The target is a PEBP family protein from the Closterium peracerosum-strigosum-littorale complex.

Target sequence: MEAAHEALVKGGVIGDVLDDFMPSMDMKVKYGDREVQNGDELTPSEAAAAPFVEIAGRHENGDLYTLVMSDPDAPSPDNPVAAEWLHWLVVNIPGATTLPHSSAGDPVTAYKGPSPPMGVHRYVLALFRQPQRITAHAPAARKGFKARQWASQHGLGRPVAAVFFRARKEE

Starting minibinder: DNDFEEIEEIIEKVAENMDEEEIREVLRKLDKFLRILDKMIKRAKGKSEEELKILKKLREMFLIFKWFFQEFLDEKEEEEEEKQ

The structures and binding effects described here are plausible, but all are computed and none is measured.

## Variant 1

At first pass, K57M + I64V + E71M + E79K is predicted to help binding. All four changes sit in the binder's third helix. Met71 keeps glutamate's contact with the target's Trp85 and also reaches Lys143, and its nonpolar chain plausibly suits an aromatic ring better than a charge does. The shorter Val64 only grazes the target's Pro75 and Met118, though the binder's Phe4 now lies against both. Lys79 brushes the target's Ala140, and position 57 has no lasting contact before or after. No single change can take the credit, and all four carry forward as the current lead.

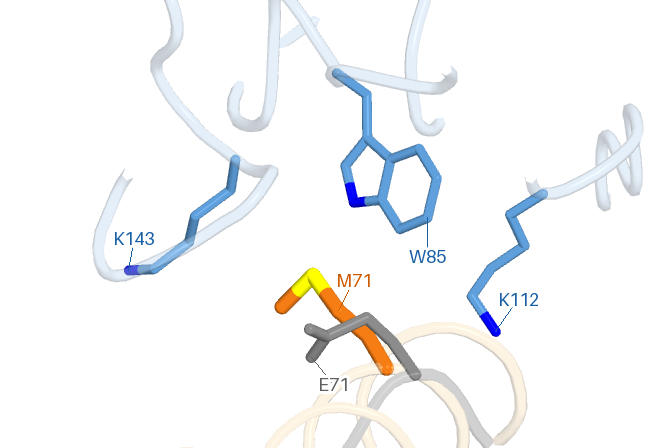
E71M beside the target's Trp85, Lys112 and Lys143, with the old side chain gray, the new one orange and target residues blue. Here and below, any dashes link polar atoms that lie close in one sampled model; the description keeps to bonds found in a majority of the models.

## Variant 2

Relative to the current lead, L63N strengthens the predicted association. In the third helix, Leu63 rests against the target's Lys169. Asn63 keeps that contact and adds Pro117, while the binder's neighboring Val64 settles against the target's Pro75 and Pro117. A compact polar side chain may suit a spot beside lysine and let the helix sit closer to the prolines. Asn63 stays.

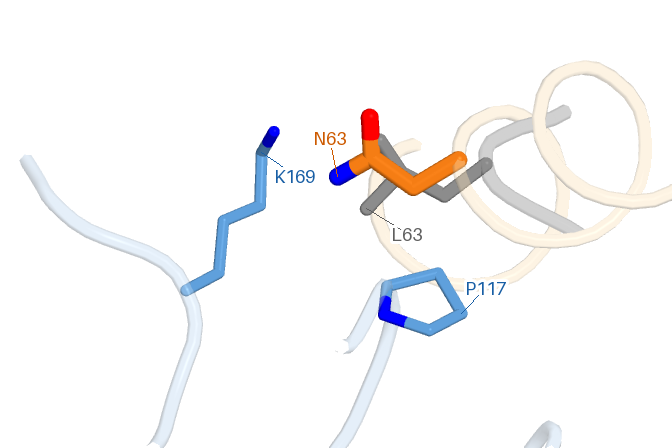
L63N with the target's Pro117 and Lys169.

## Variant 3

Once E12Y + E60K + E75L + E78R is introduced, the design becomes a far weaker binder in the prediction. In the current lead, Glu12 of the first helix forms a salt bridge with the target's Lys143. Along the third helix, Glu60 touches the target's Met118, Glu75 skims Ala141 and Lys143, and Glu78 pairs with Arg142. The variant cannot be placed reliably, so its contacts are unknown. Trading so much negative charge for positive near a basic loop is a likely cause.

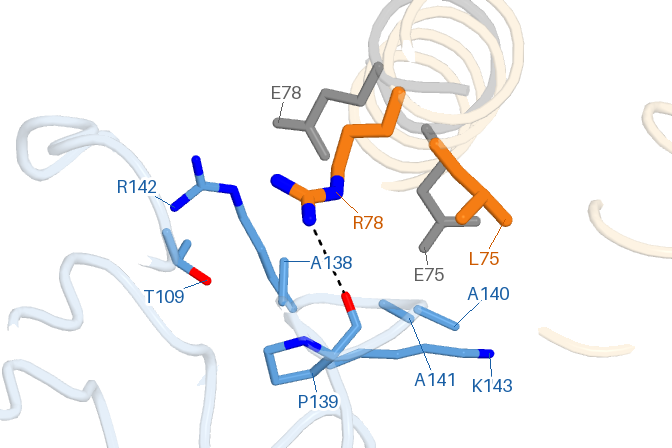
E78R and E75L near the target's loop from Ala138 to Lys143.

## Variant 4

With D1N + R59V + E75M + E78R, modelled binding deteriorates. Arg78 gives up the salt bridge to the target's Arg142 for a hydrogen bond to the backbone of Ala140, and Val59 loses arginine's pairing with the target's Glu171. Asn1 still hydrogen-bonds to the target's Asn79, while Met75 only brushes Ala141. The binder's Glu12 and Met71 also lose hold of the target's Lys143 and Trp85, respectively, suggesting that the disturbance spreads. The lead stands.

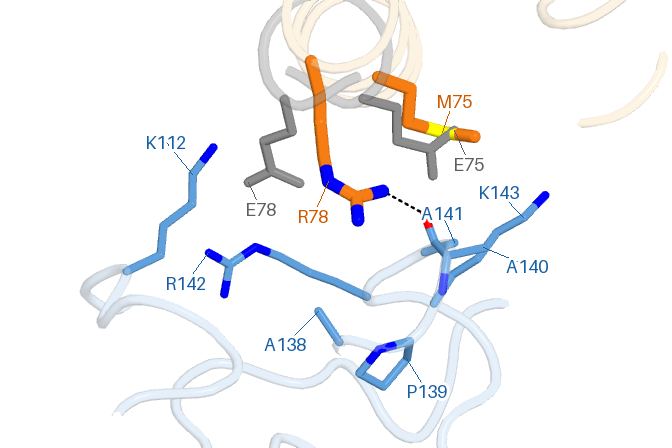
E78R and E75M near the target's Ala140, Ala141 and Arg142.

## Variant 5

The prediction for E8R + E12Q + E78K is a setback. The binder's Glu8 and Glu12, a helical turn apart, both pair with the target's Lys143, and neither replacement does. Lys78 leaves the target's Arg142 for the backbone of Pro139. The binder's Glu75 picks up Lys143, but its Met71 comes away from the target's Trp85. This basic patch appears to prefer acidic partners.

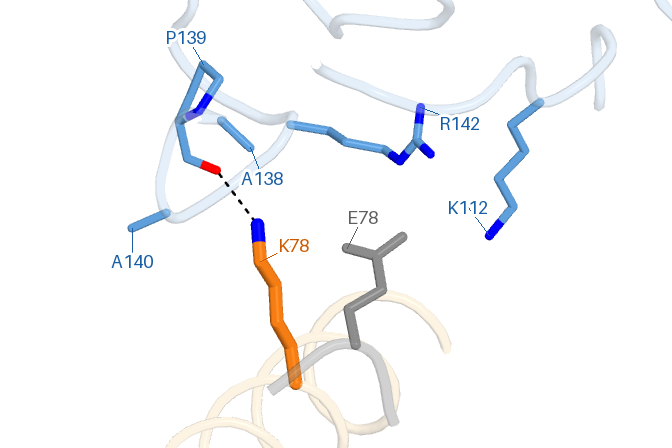
E78K near the target's Pro139, Ala140 and Arg142.

## Variant 6

For predicted binding, E16D is inconsequential. Neither acid holds a contact with the target from this spot in the first helix, and the charge is unchanged. The salt bridge from the binder's Arg59 to the target's Glu171 disappears at no evident cost, so it may contribute little. Glu16 stays.

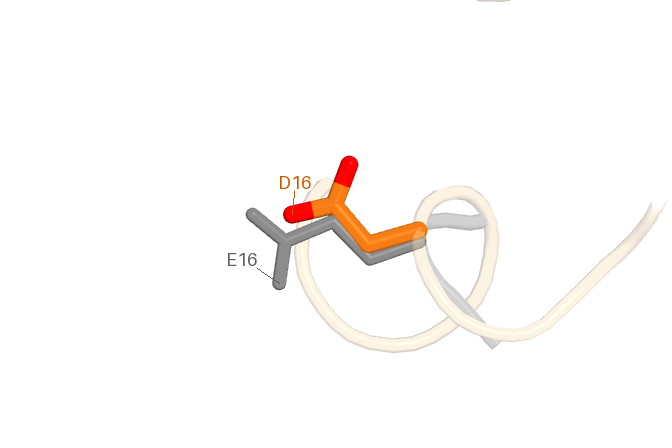
E16D, with no target residue close enough to draw.

## Variant 7

D1L + F4R + E5D + D74L looks neutral for binding in the model. Leu1 loses the backbone hydrogen bond to the target's Asn79, while Asp5 forms a hydrogen bond to that residue. Arg4 makes only glancing contacts where phenylalanine lay against the target's Pro75, Asn79, Val81 and Met118. In the third helix, Leu74 gives up a salt bridge with the target's Lys112 but still leans on it, and also reaches Trp85. Gains and losses may cancel, and none of the changes is kept.

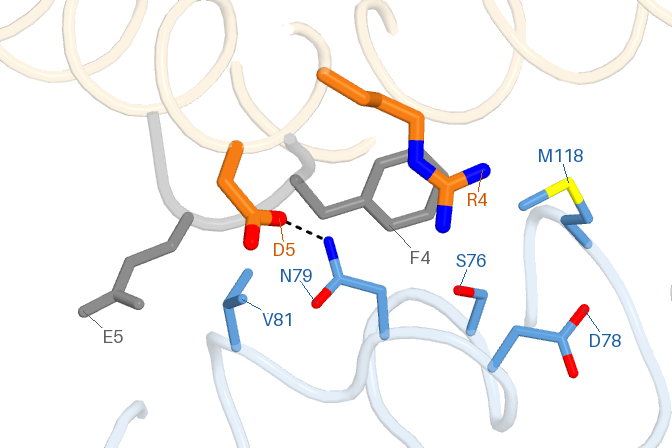
F4R and E5D near the target's Ser76, Asp78, Asn79, Val81 and Met118, with the old binder laid onto the new pose.

## Variant 8

Compared with the current lead, E12R + E60D + E78R weakens the computed association. Asp60 preserves the contact with the target's Met118, but Arg12 lets go of Lys143 and Arg78 again swaps Arg142 for the backbone of Ala140. As in variants 4 and 5, a positive residue at binder position 78 coincides with Met71 leaving the target's Trp85. Repulsion from Arg142 may be shifting this end of the helix.

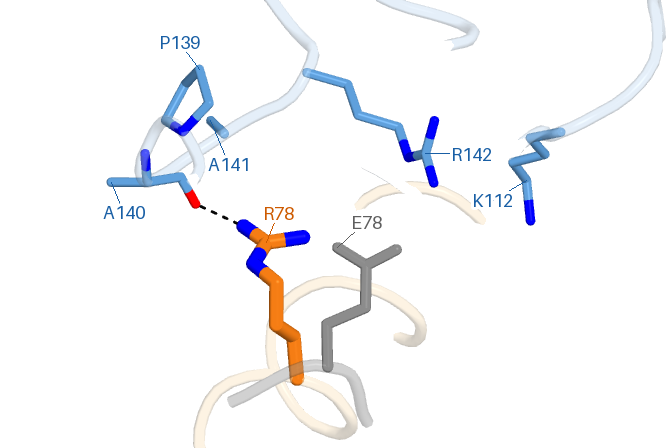
E78R near the target's Ala140 and Arg142.

## Variant 9

With E12D + R59Y + D74L in place, the design is expected to bind more tightly. Asp12 retains the salt bridge to the target's Lys143, while Tyr59 trades the pairing with Glu171 for a light touch on Lys169. Leu74 replaces aspartate's salt bridge to the target's Lys112 with nonpolar contact against both that lysine and Trp85. Covering the tryptophan is an appealing explanation, although D74L also appeared in the neutral variant 7 and is not isolated here. All three changes enter the current lead.

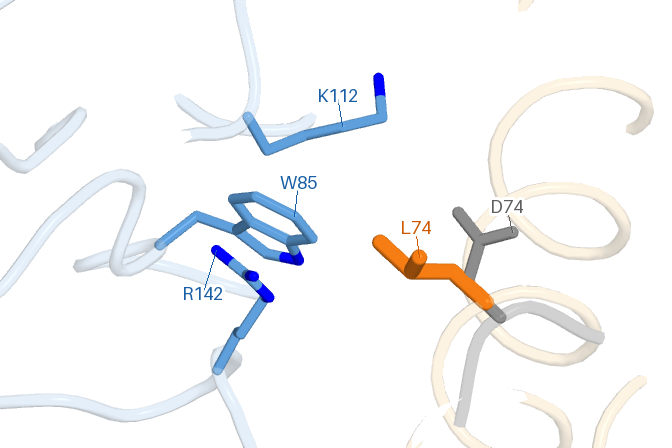
D74L with the target's Trp85, Lys112 and Arg142.

## Variant 10

With E5R, predicted binding holds steady. In the first helix, Glu5 just reaches the target's Val81, and the longer arginine rests against it more fully. Neither forms a salt bridge, which may be why reversing the charge matters so little. The lead keeps Glu5.

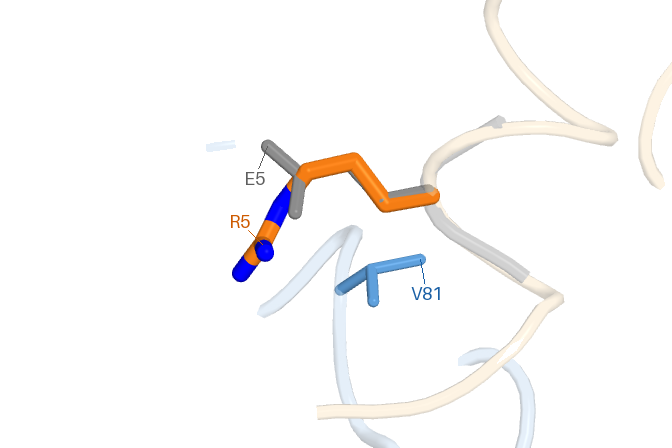
E5R beside the target's Val81.

## Variant 11

D12R comes out as a neutral change in the prediction. Arg12 loses the salt bridge to the target's Lys143, and the binder's Trp67 loses a hydrogen bond to the target's Ser115 backbone. Meanwhile, the binder's Met71 and Leu74 gain contact with the target's Lys143 and Arg142, respectively. Asp12 is retained, but its bridge seems dispensable here, which points to other changes as the cause of the earlier setbacks.

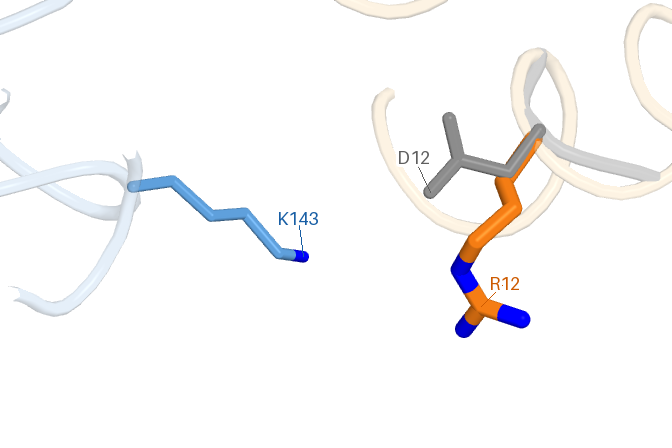
D12R near the target's Lys143.

## Variant 12

For modelled binding, F4V + Y59R + F68L is harmful. The binder's Phe4 spreads over the target's Pro75, Ser76, Asn79, Val81 and Met118, whereas Val4 merely grazes Asn79. Leu68 loses phenylalanine's hold on the target's Pro75 and Val81, and Arg59 finds no stable partner. The bridge from the binder's Glu8 to the target's Lys143 goes too. Shrinking both aromatics probably uncovers a shared nonpolar patch, though variant 7 cautions against blaming position 4 alone.

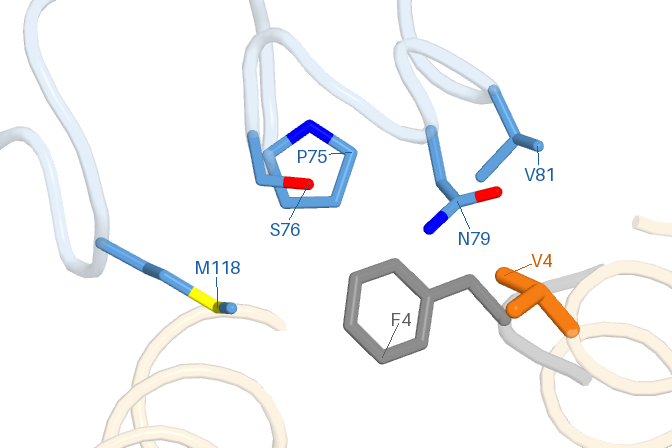
F4V with the target's Pro75, Ser76, Asn79, Val81 and Met118.

## Variant 13

On a quick look, L74V is predicted to hurt binding. Valine still touches the target's Lys112 but no longer reaches Trp85, and new contacts from the binder's Glu75 to the target's Ala141 and Arg142 do not make up for it. This single change suggests that leucine's extra reach matters, though valine's lower helix propensity could also contribute. Leu74 remains.

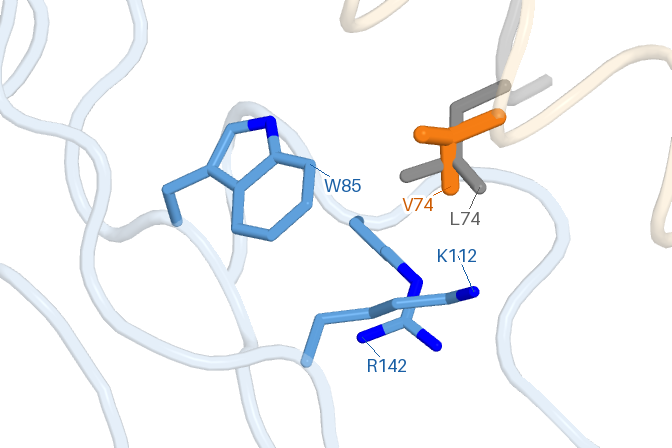
L74V with the target's Trp85, Lys112 and Arg142.

## Variant 14

Against the current lead, D1T + E8M + E78Q greatly weakens the predicted association. Thr1 loses the backbone hydrogen bond to the target's Asn79. Met8 lies against the target's Val81 instead of pairing with Lys143, and Gln78 makes only faint contact with Arg142. The binder's Phe4 also slips off the target's Pro75, Ser76 and Met118. No positive charge is added, so simply losing these acids may be costly.

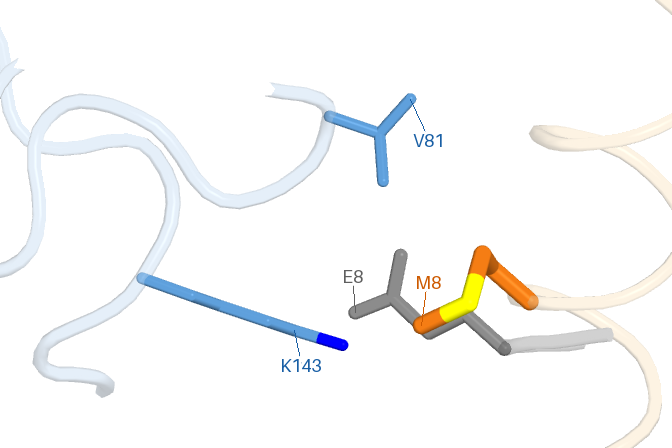
E8M with the target's Val81 and Lys143.

## Variant 15

After M61Q, the design is predicted to bind neither more tightly nor more weakly. Although position 61 lies in the third helix, neither side chain engages the target, so its polarity probably matters little to the interface. Met61 stays.

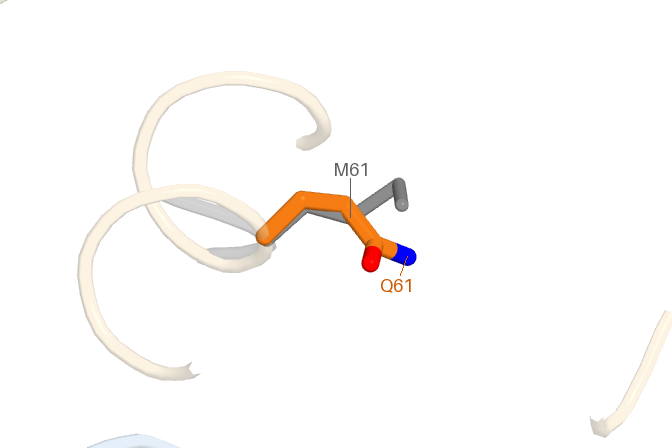
M61Q, with no target residue close enough to draw.

## Variant 16

With D1S + I36K + N63L, computed binding falls below the current lead. Ser1 loses the hydrogen bond to the target's Asn79, and position 36 in the second helix stays clear of the target. Leu63 contacts the target's Met118 in place of Pro117 and Lys169, and the binder's Val64 comes away from the target's Pro75 and Pro117. This undoes the packing gained in variant 2, making N63L the likeliest cause.

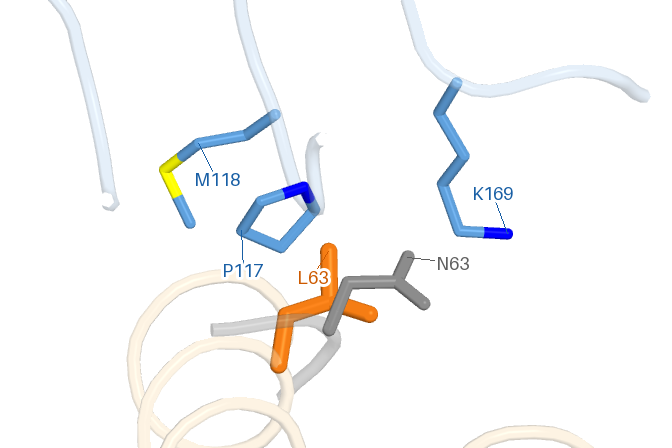
N63L with the target's Pro117, Met118 and Lys169.

## What this target wants

The best design is variant 9, which carries E12D + K57M + R59Y + L63N + I64V + E71M + D74L + E79K. It is predicted to bind far better than the start, with a confidently modelled interface.

Final sequence: DNDFEEIEEIIDKVAENMDEEEIREVLRKLDKFLRILDKMIKRAKGKSEEELKILKMLYEMFNVFKWFFQMFLLEKEEKEEEKQ

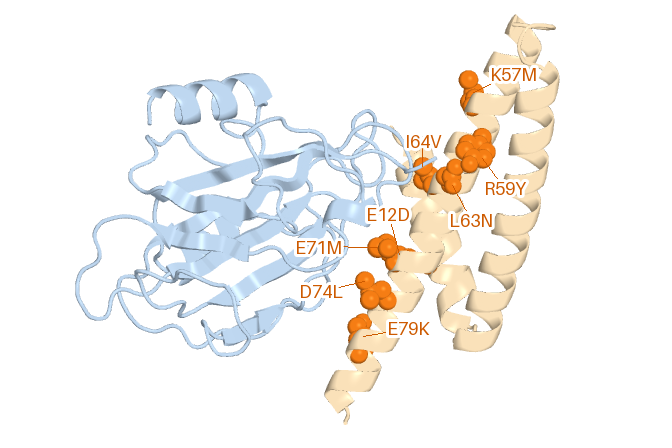
The final complex, with the target pale blue, the binder pale orange and the side chains that differ from the start as orange spheres.

The predictions favor a nonpolar face on the binder's third helix, laid across the target's loops and Trp85. The binder's Trp67, never varied, sits at its center against the target's Ala74, Pro75, Ala82, Trp85 and Pro117. Binder Phe4 and Phe68 cover the target's Pro75 and Val81, while Val64 meets Pro75, Pro117 and Met118. Binder Met71 and Leu74 both reach the target's Trp85. Single changes give the clearest support to leucine over valine at 74 and asparagine over leucine at 63.

Around this core, the predictions favor glutamates at binder positions 8 and 78, facing the target's Lys143 and Arg142. Every variant that replaces either fares worse, although always alongside other changes. Binder positions 5, 12, 16 and 61 tolerate the single changes tried. The moves to avoid are placing neutral or positive side chains at 8 and 78, shrinking both phenylalanines together, and shortening Leu74.